The surface covered by the binder ran across several β-strands of the target and onto neighbouring helices and loops, mixing hydrophobic side chains with polar and charged ones. The target was a UTRA domain-containing protein from an unclassified Vibrio, possibly represented by a single domain, and the binder was a 93-residue minibinder.

Target sequence: DLVNEGRLQRRPRLGTFVCEPTEKAESPLLDIRNIAEEVSNRGKAYRSKVLRQQALKADDTIAIKLGVMLGTQVFYSEIIHYEDSTPIQLELRWVNSQYAPSYLNQDFTQITPNQYLSNNCPLSAIEHTVEAIVPDSRIKLDLKMQANEPCLLLNRRTWSQDKLVSTALLYHPGNKYKLSS

Starting binder sequence: GDDLGWKLPLEIRIYREDDGDDDIRILKVLVNVRYRNKNGDEVTRRFIMILRINKNGKLEIEYVEFFDDDVDDDEVEKILKFVLKIIKLILRS

Co-folded model of the target and the binder:
């Protein structure tokens, strides 16, 4: 089948890679604790700073991104993630309050929003747009970025069981997340 | 070099395909990537990958199919290398 029917034909001559047989699988890779474990694997201490955690009314942009009506109450969090004293990600996240009613009651210095959502809204799909942007002064300050350092932005939407649960803007200092080996 | 002059934004959709089989985790990934090729032409490629998560938690490519027939092996290798780096960032974020 071709693209227009939403089906995919297997075509061996297009560089198909054969996975080796695997024994019983271990823990899932989609656990957000990977960011904290990754930091620890580099011998650094992970921590977070919660800048905001509150209810908001969805504006036009958020209403479209979350598939809710304009003015619907959503939950919002704003968090800087650190390795030691170095900020590595600024997370702006809007959450559909219907699917995560306890979101504002969480201590996001002890658990990340993604960990909470993964535990309470099992992931079924993620959509990303990846952009390089020129950060504004607020982002530069929060992430301690150098002058003229570009920012890598992940625009993420997350579904659980066909329900659109969250939309997030994940800002990264470009110099720390170079996409070369 | 190894880079094809990648253009942003990059669009990636990831779906879980392992319908409750806890022994194996399988991801279906749809990618729309843009870049400038060796001839200086701006091209868009769409492809699908099936990724298996092995017992050590590493991503292994089980299947790749490009919707375009004219992607040579060198381009495929560079595209997959680039996209896998992005997917790893996505999954750890």

All structures were predicted, and the binding outcomes were computed from them rather than measured. Each trial modified the best design so far, termed the parent.

## Trial 1

Substituting Asp19 to Ser, Lys58 to Val and Ile90 to Ala gave a better predicted binder, which became the parent. Unlike the starting design, it could be placed reliably on the target. Ala90, in the binder's helix, lay against target His128 and Leu154 and hydrogen-bonded to His128 through its backbone. Val58 only grazed target Lys24 and Ser27, and Ser19 made no consistent contact. The smaller residue at 90 may have let the helix approach, although no substitution was tested alone.

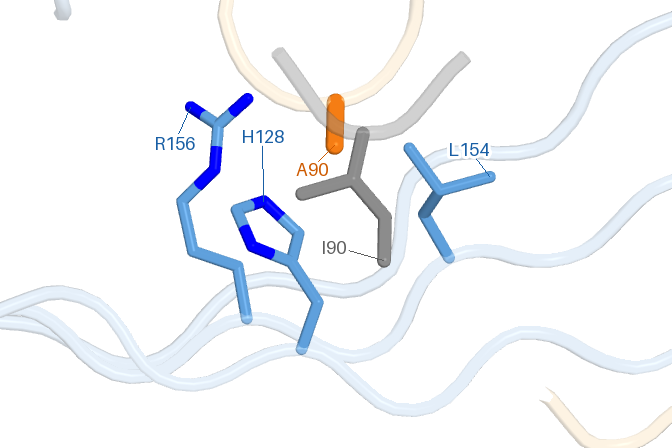
Ile90 to Ala, with the old side chain gray, the new one orange, and target His128, Leu154 and Arg156 blue. Dashes in these pictures mark polar contacts in a single prediction; the description keeps to bonds found in a majority of the models.

## Trial 2

Ile86 to Ser with Lys88 to Met was predicted to be deleterious. These helix residues had rested on target Val130 and Leu30, respectively, and the variant had no dependable placement. Serine plausibly removed useful hydrophobic contact.

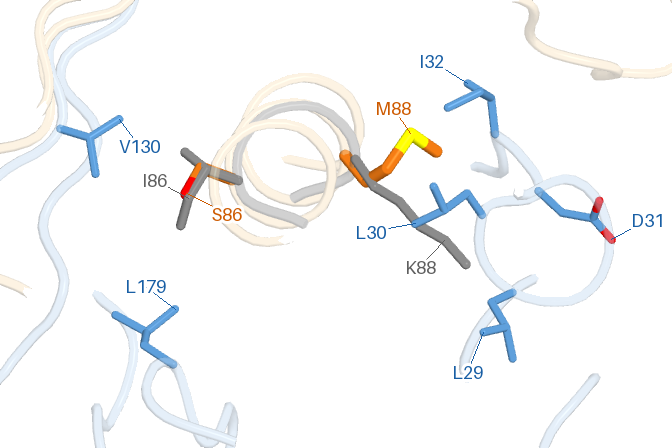
Ile86 to Ser and Lys88 to Met, overlaid on the earlier pose near target Leu30 and Val130.

## Trial 3

Leu10 to Val and Asp69 to Glu came out behind in the prediction. Leu10, in the first strand, had only brushed target Val130, as loop residue Asp69 had target Arg10. Such marginal contacts did not explain why the binding mode became uncertain.

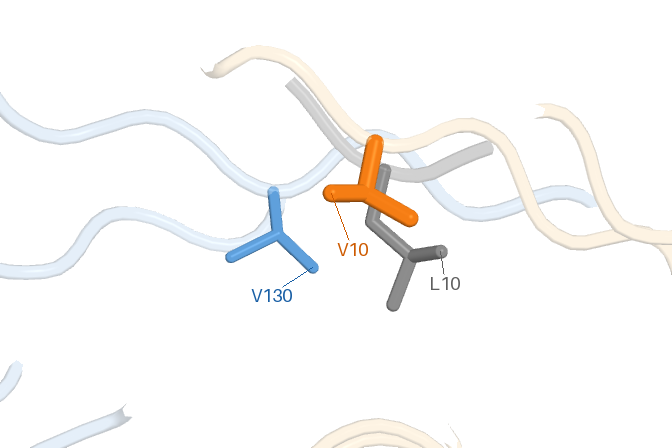
Leu10 to Val beside target Val130.

## Trial 4

Tyr15 to Glu and Asp70 to Ile were together predicted to be neutral, and the parent was retained. Previously without stable contacts, position 15 now skimmed target Ser124 and Ala125, and position 70 target Arg10. The binder shifted, gaining contacts with target Ile32, Thr129 and Tyr177 that perhaps offset losses at target Leu8, Arg10 and Thr16.

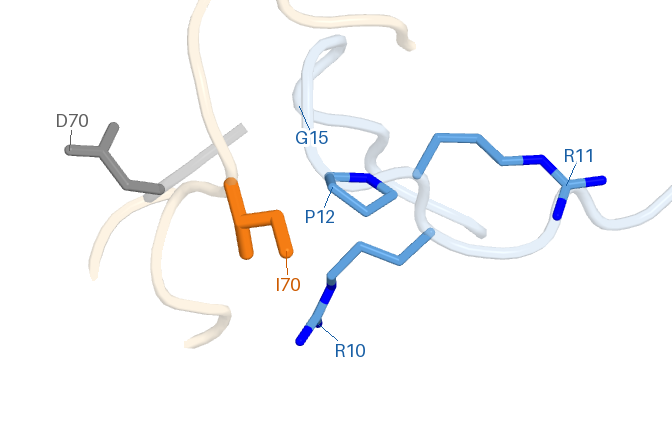
Asp70 to Ile, overlaid on the new pose near target Arg10, Arg11 and Pro12.

## Trial 5

Glu60 to Gln with Arg92 to Tyr left predicted binding essentially unchanged and was not kept. Arg92, at the helix end, had formed a salt bridge with target Glu38 while lying near the like-charged Arg42. Tyrosine instead lay against target Asp31, Arg33 and Glu38, with hydrogen bonds to the Asp31 and Ile35 backbones. Contact between position 60 and target Lys24 weakened, and some contacts elsewhere disappeared, suggesting an even exchange.

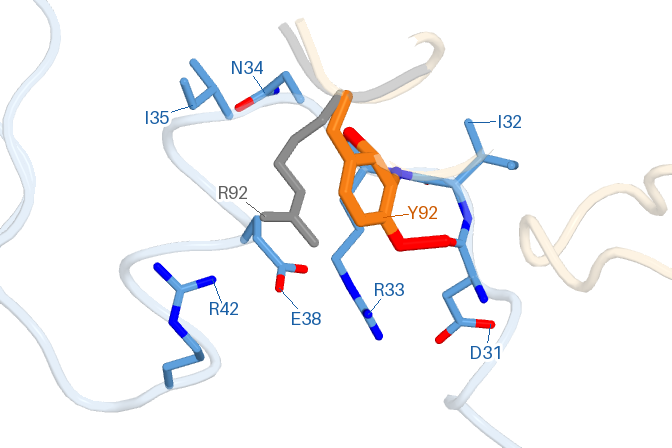
Arg92 to Tyr among target Asp31, Ile35, Glu38 and Arg42.

## Trial 6

Val58 to Thr, Glu60 to Leu and Ala90 to Asp produced a far poorer predicted binder. No reliable complex emerged. Positions 58 and 60, in the fourth strand, had bordered target Lys24, while Ala90 had sat against target His128 and Leu154. Burying a carboxylate beside that leucine was a plausible cause, though not an isolated one.

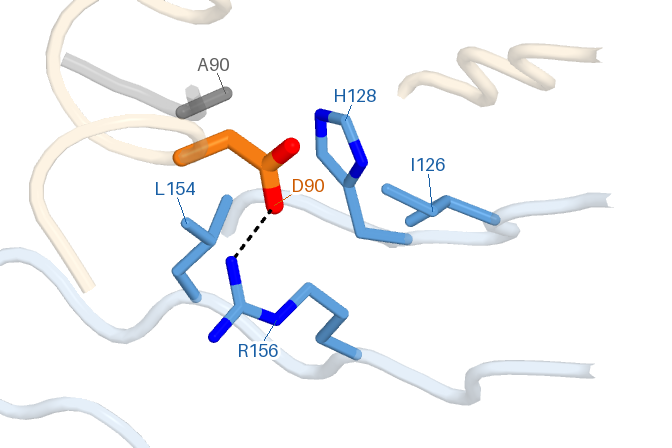
Ala90 to Asp near target Ile126, His128, Leu154 and Arg156.

## Trial 7

The combination of Glu62 to Tyr, Phe82 to Tyr and Leu84 to Thr came out level in the prediction and was not adopted. Tyr62 lightly touched target Cys19 and Pro21, Tyr82 engaged target Leu179 more fully than phenylalanine had, and Thr84 preserved contact with target Leu30. The binder moved, trading contacts at target Leu8, Thr16 and Phe17 for others at Tyr177 and Leu179.

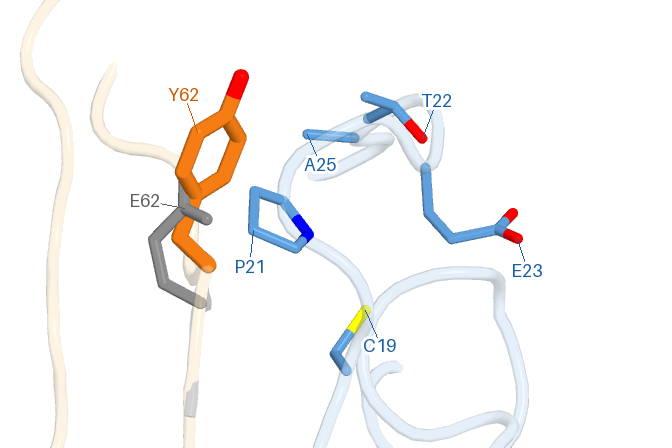
Glu62 to Tyr beside target Cys19 and Pro21.

## Trial 8

With Gly20 to Pro and Arg92 to Ala, the design came out far ahead in the prediction and became the parent. Ala92 gave up the salt bridge to target Glu38, escaped the nearby charge of Arg42, and settled against Asn34 with a main-chain hydrogen bond to Ile35. Elsewhere, binder Trp6 engaged target Lys178, and binder Leu8 reached target Ile133.

Tyrosine at 92 had also removed the charge and bonded to Ile35, in a neutral variant, so alanine's small size may have mattered. Alternatively, Pro20, which like glycine made no persistent contact, may have helped by stiffening its loop.

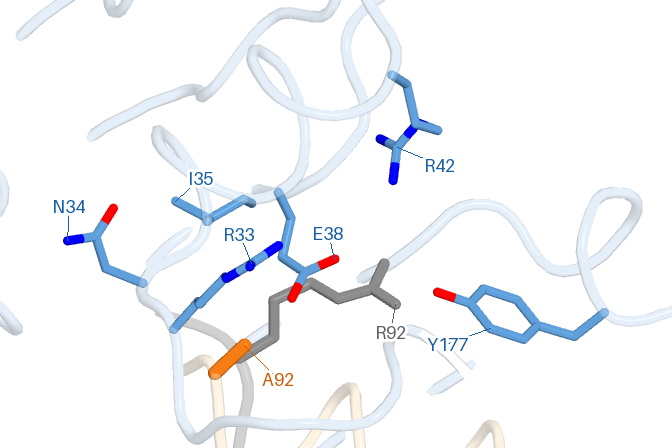
Arg92 to Ala among target Asn34, Ile35, Glu38 and Arg42.

## Trial 9

Leu10 to Val, Asp18 to Pro and Leu89 to Phe were jointly predicted to be strongly deleterious. The binder adopted a different pose, with position 10 pairing with target Val130 rather than Ala132. Pro18 lost the main-chain bond to target Ser124, consistent with proline's poor fit in strands. Phe89 kept target His172 and Tyr177 but exchanged Leu154 for Val130, Leu152 and Leu179; this broader contact did not rescue the variant.

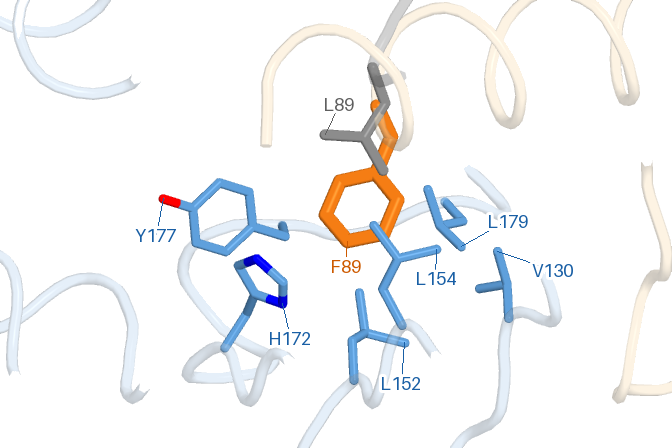
Leu89 to Phe, overlaid on the new pose near target Leu152, Leu154, His172 and Tyr177.

## Trial 10

A variant carrying Glu11 to His, Arg16 to Pro and Lys88 to Arg was a poorer predicted binder. His11 removed a like-charge pairing with target Glu131, and Arg88 kept the salt bridge to target Glu38 while adding contacts with Asp31 and Ile32. However, Pro16, lacking an amide hydrogen, lost the backbone bond to target Ile126. The pose shifted and the binder's N-terminal loop released target Lys178, so disturbed strand pairing probably outweighed any gains.

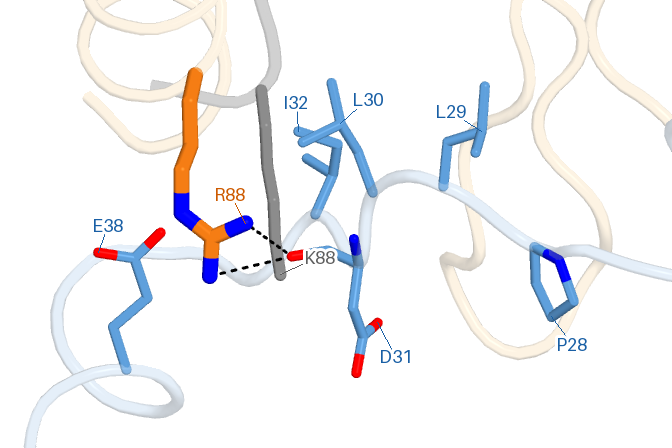
Lys88 to Arg near target Asp31, Ile32 and Glu38.

## Trial 11

Leu10 to Val with Glu62 to Leu fell far behind in the prediction. The variant could not be positioned with confidence. Leu10 had contacted target Glu131 and paired with Ala132, whereas Glu62 had no regular partner. Every variant containing Val10 fared worse, suggesting a preference for leucine, although each carried other substitutions.

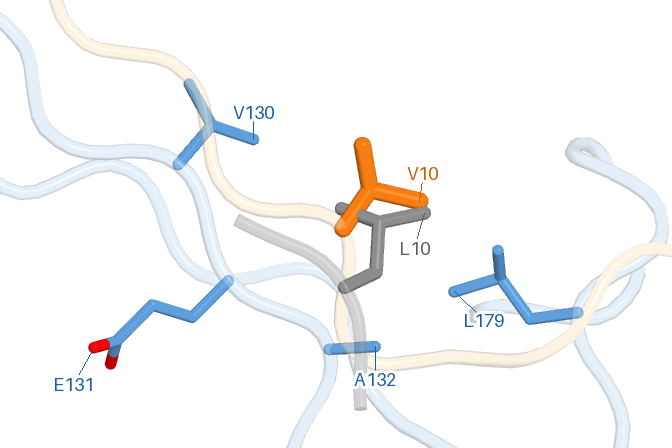
Leu10 to Val, overlaid on the earlier pose near target Val130, Glu131 and Ala132.

## Trial 12

Ile14 to Thr and Arg16 to Pro yielded a much poorer predicted binder. In the parent, these positions paired with the backbones of target His128 and Ile126, respectively. Now Thr14 paired with Ile126 and binder Leu10 with target Val130, while contacts with target Lys178 were lost. The strand had apparently slipped by two residues, again implicating Pro16.

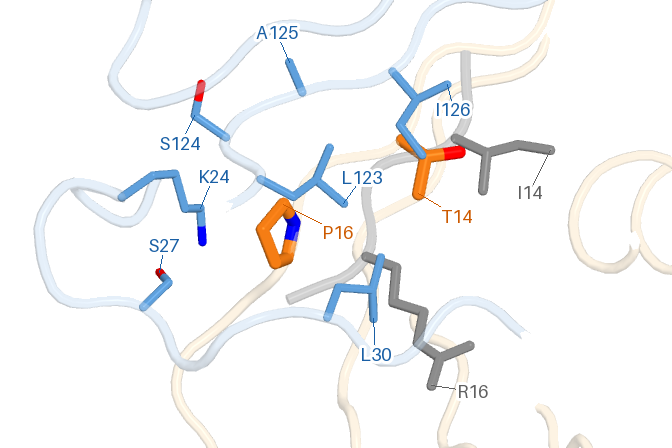
Ile14 to Thr and Arg16 to Pro, overlaid on the new pose near target Leu123, Ser124 and Ile126.

## Trial 13

The single substitution Ser93 to Pro was predicted to be severely deleterious. The binder's terminal serine had hydrogen-bonded to target Gln89, bonded through its backbone to target Arg93 and Asn114, and rested on Leu170. Proline removes the hydroxyl and restricts the backbone, either of which could explain why no credible pose remained.

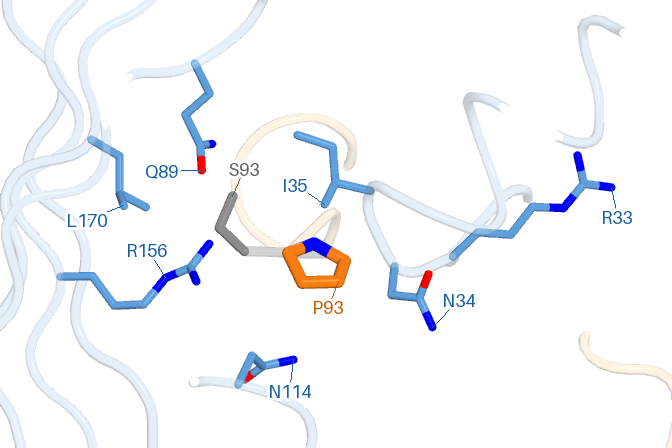
Ser93 to Pro among target Gln89, Asn114 and Leu170.

## Trial 14

Asp3 to Tyr, Lys7 to Ser and Val76 to Leu came out behind in the prediction. Leu76 extended its contact from target Phe17 to Val3 and Cys19, and Ser7 remained peripheral. Tyr3, however, lost contact with target Lys178, and binder Leu8 left target Ile133 and Pro150. Removing an acidic residue beside that lysine may have loosened the N-terminal loop.

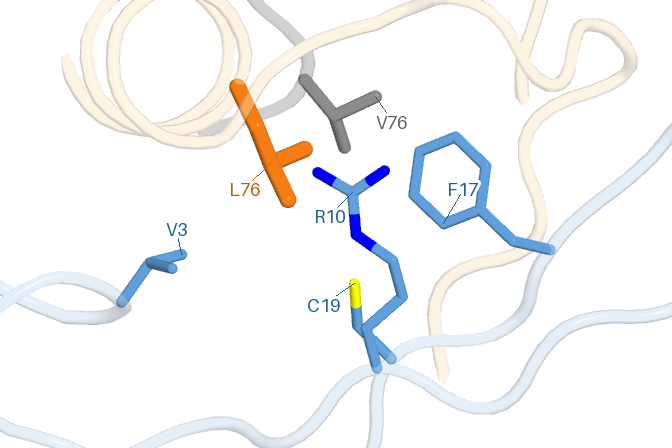
Val76 to Leu beside target Val3, Phe17 and Cys19.

## Trial 15

Introducing Ile12 to Glu, Arg13 to Ala and Val71 to Phe gave a far poorer predicted binder. Its placement was unresolved. Ile12 had paired with the backbone of target Val130, while Arg13 only grazed target His128 and Thr129 and Val71 had no lasting contact. Glutamate favors strands less than isoleucine does and may have destabilized the pairing.

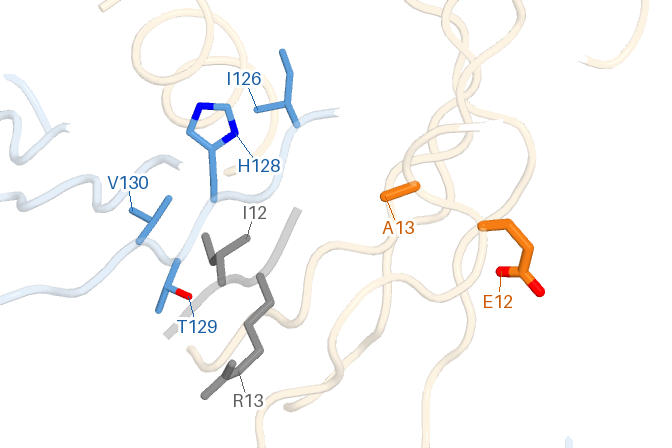
Ile12 to Glu and Arg13 to Ala, overlaid on the earlier pose near target His128, Thr129 and Val130.

## Final design and target preferences

The best design came from trial 8 and was a far better predicted binder than the start. It carried Asp19 to Ser, Gly20 to Pro, Lys58 to Val, Ile90 to Ala and Arg92 to Ala.

Final binder sequence: GDDLGWKLPLEIRIYREDSPDDDIRILKVLVNVRYRNKNGDEVTRRFIMILRINKNGVLEIEYVEFFDDDVDDDEVEKILKFVLKIIKLALAS

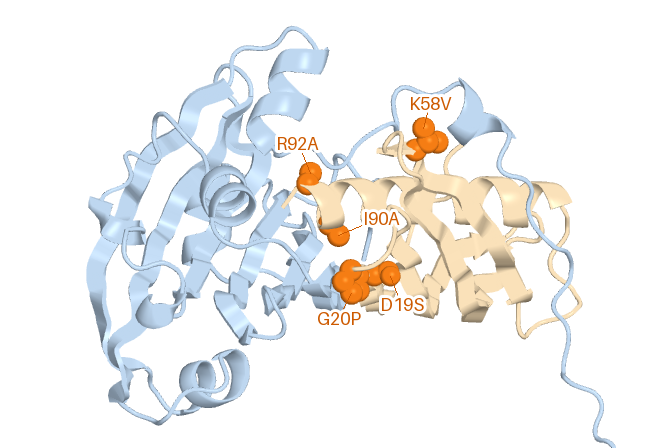
The final complex, with the target pale blue, the binder pale orange and side chains differing from the start as orange spheres.

The predictions favored a first strand whose Leu10, Ile12, Ile14, Arg16 and Asp18 paired through their backbones with target Ala132, Val130, His128, Ile126 and Ser124, respectively. Ahead of it, acidic Asp3 and aromatic Trp6 met target Lys178. In the helix, hydrophobic Ile86 and Leu89 covered the target patch around Leu152, Leu154 and Tyr177, followed by small residues at 90 and 92 and a hydrogen-bonding serine at 93.

The predictions disfavored proline at binder position 93 most directly. Combined substitutions also argued against proline at 16 or 18, valine at 10, acidic residues at 12 or 90, and serine at 86. Added side-chain contacts did not appear to compensate for disrupted strand pairing.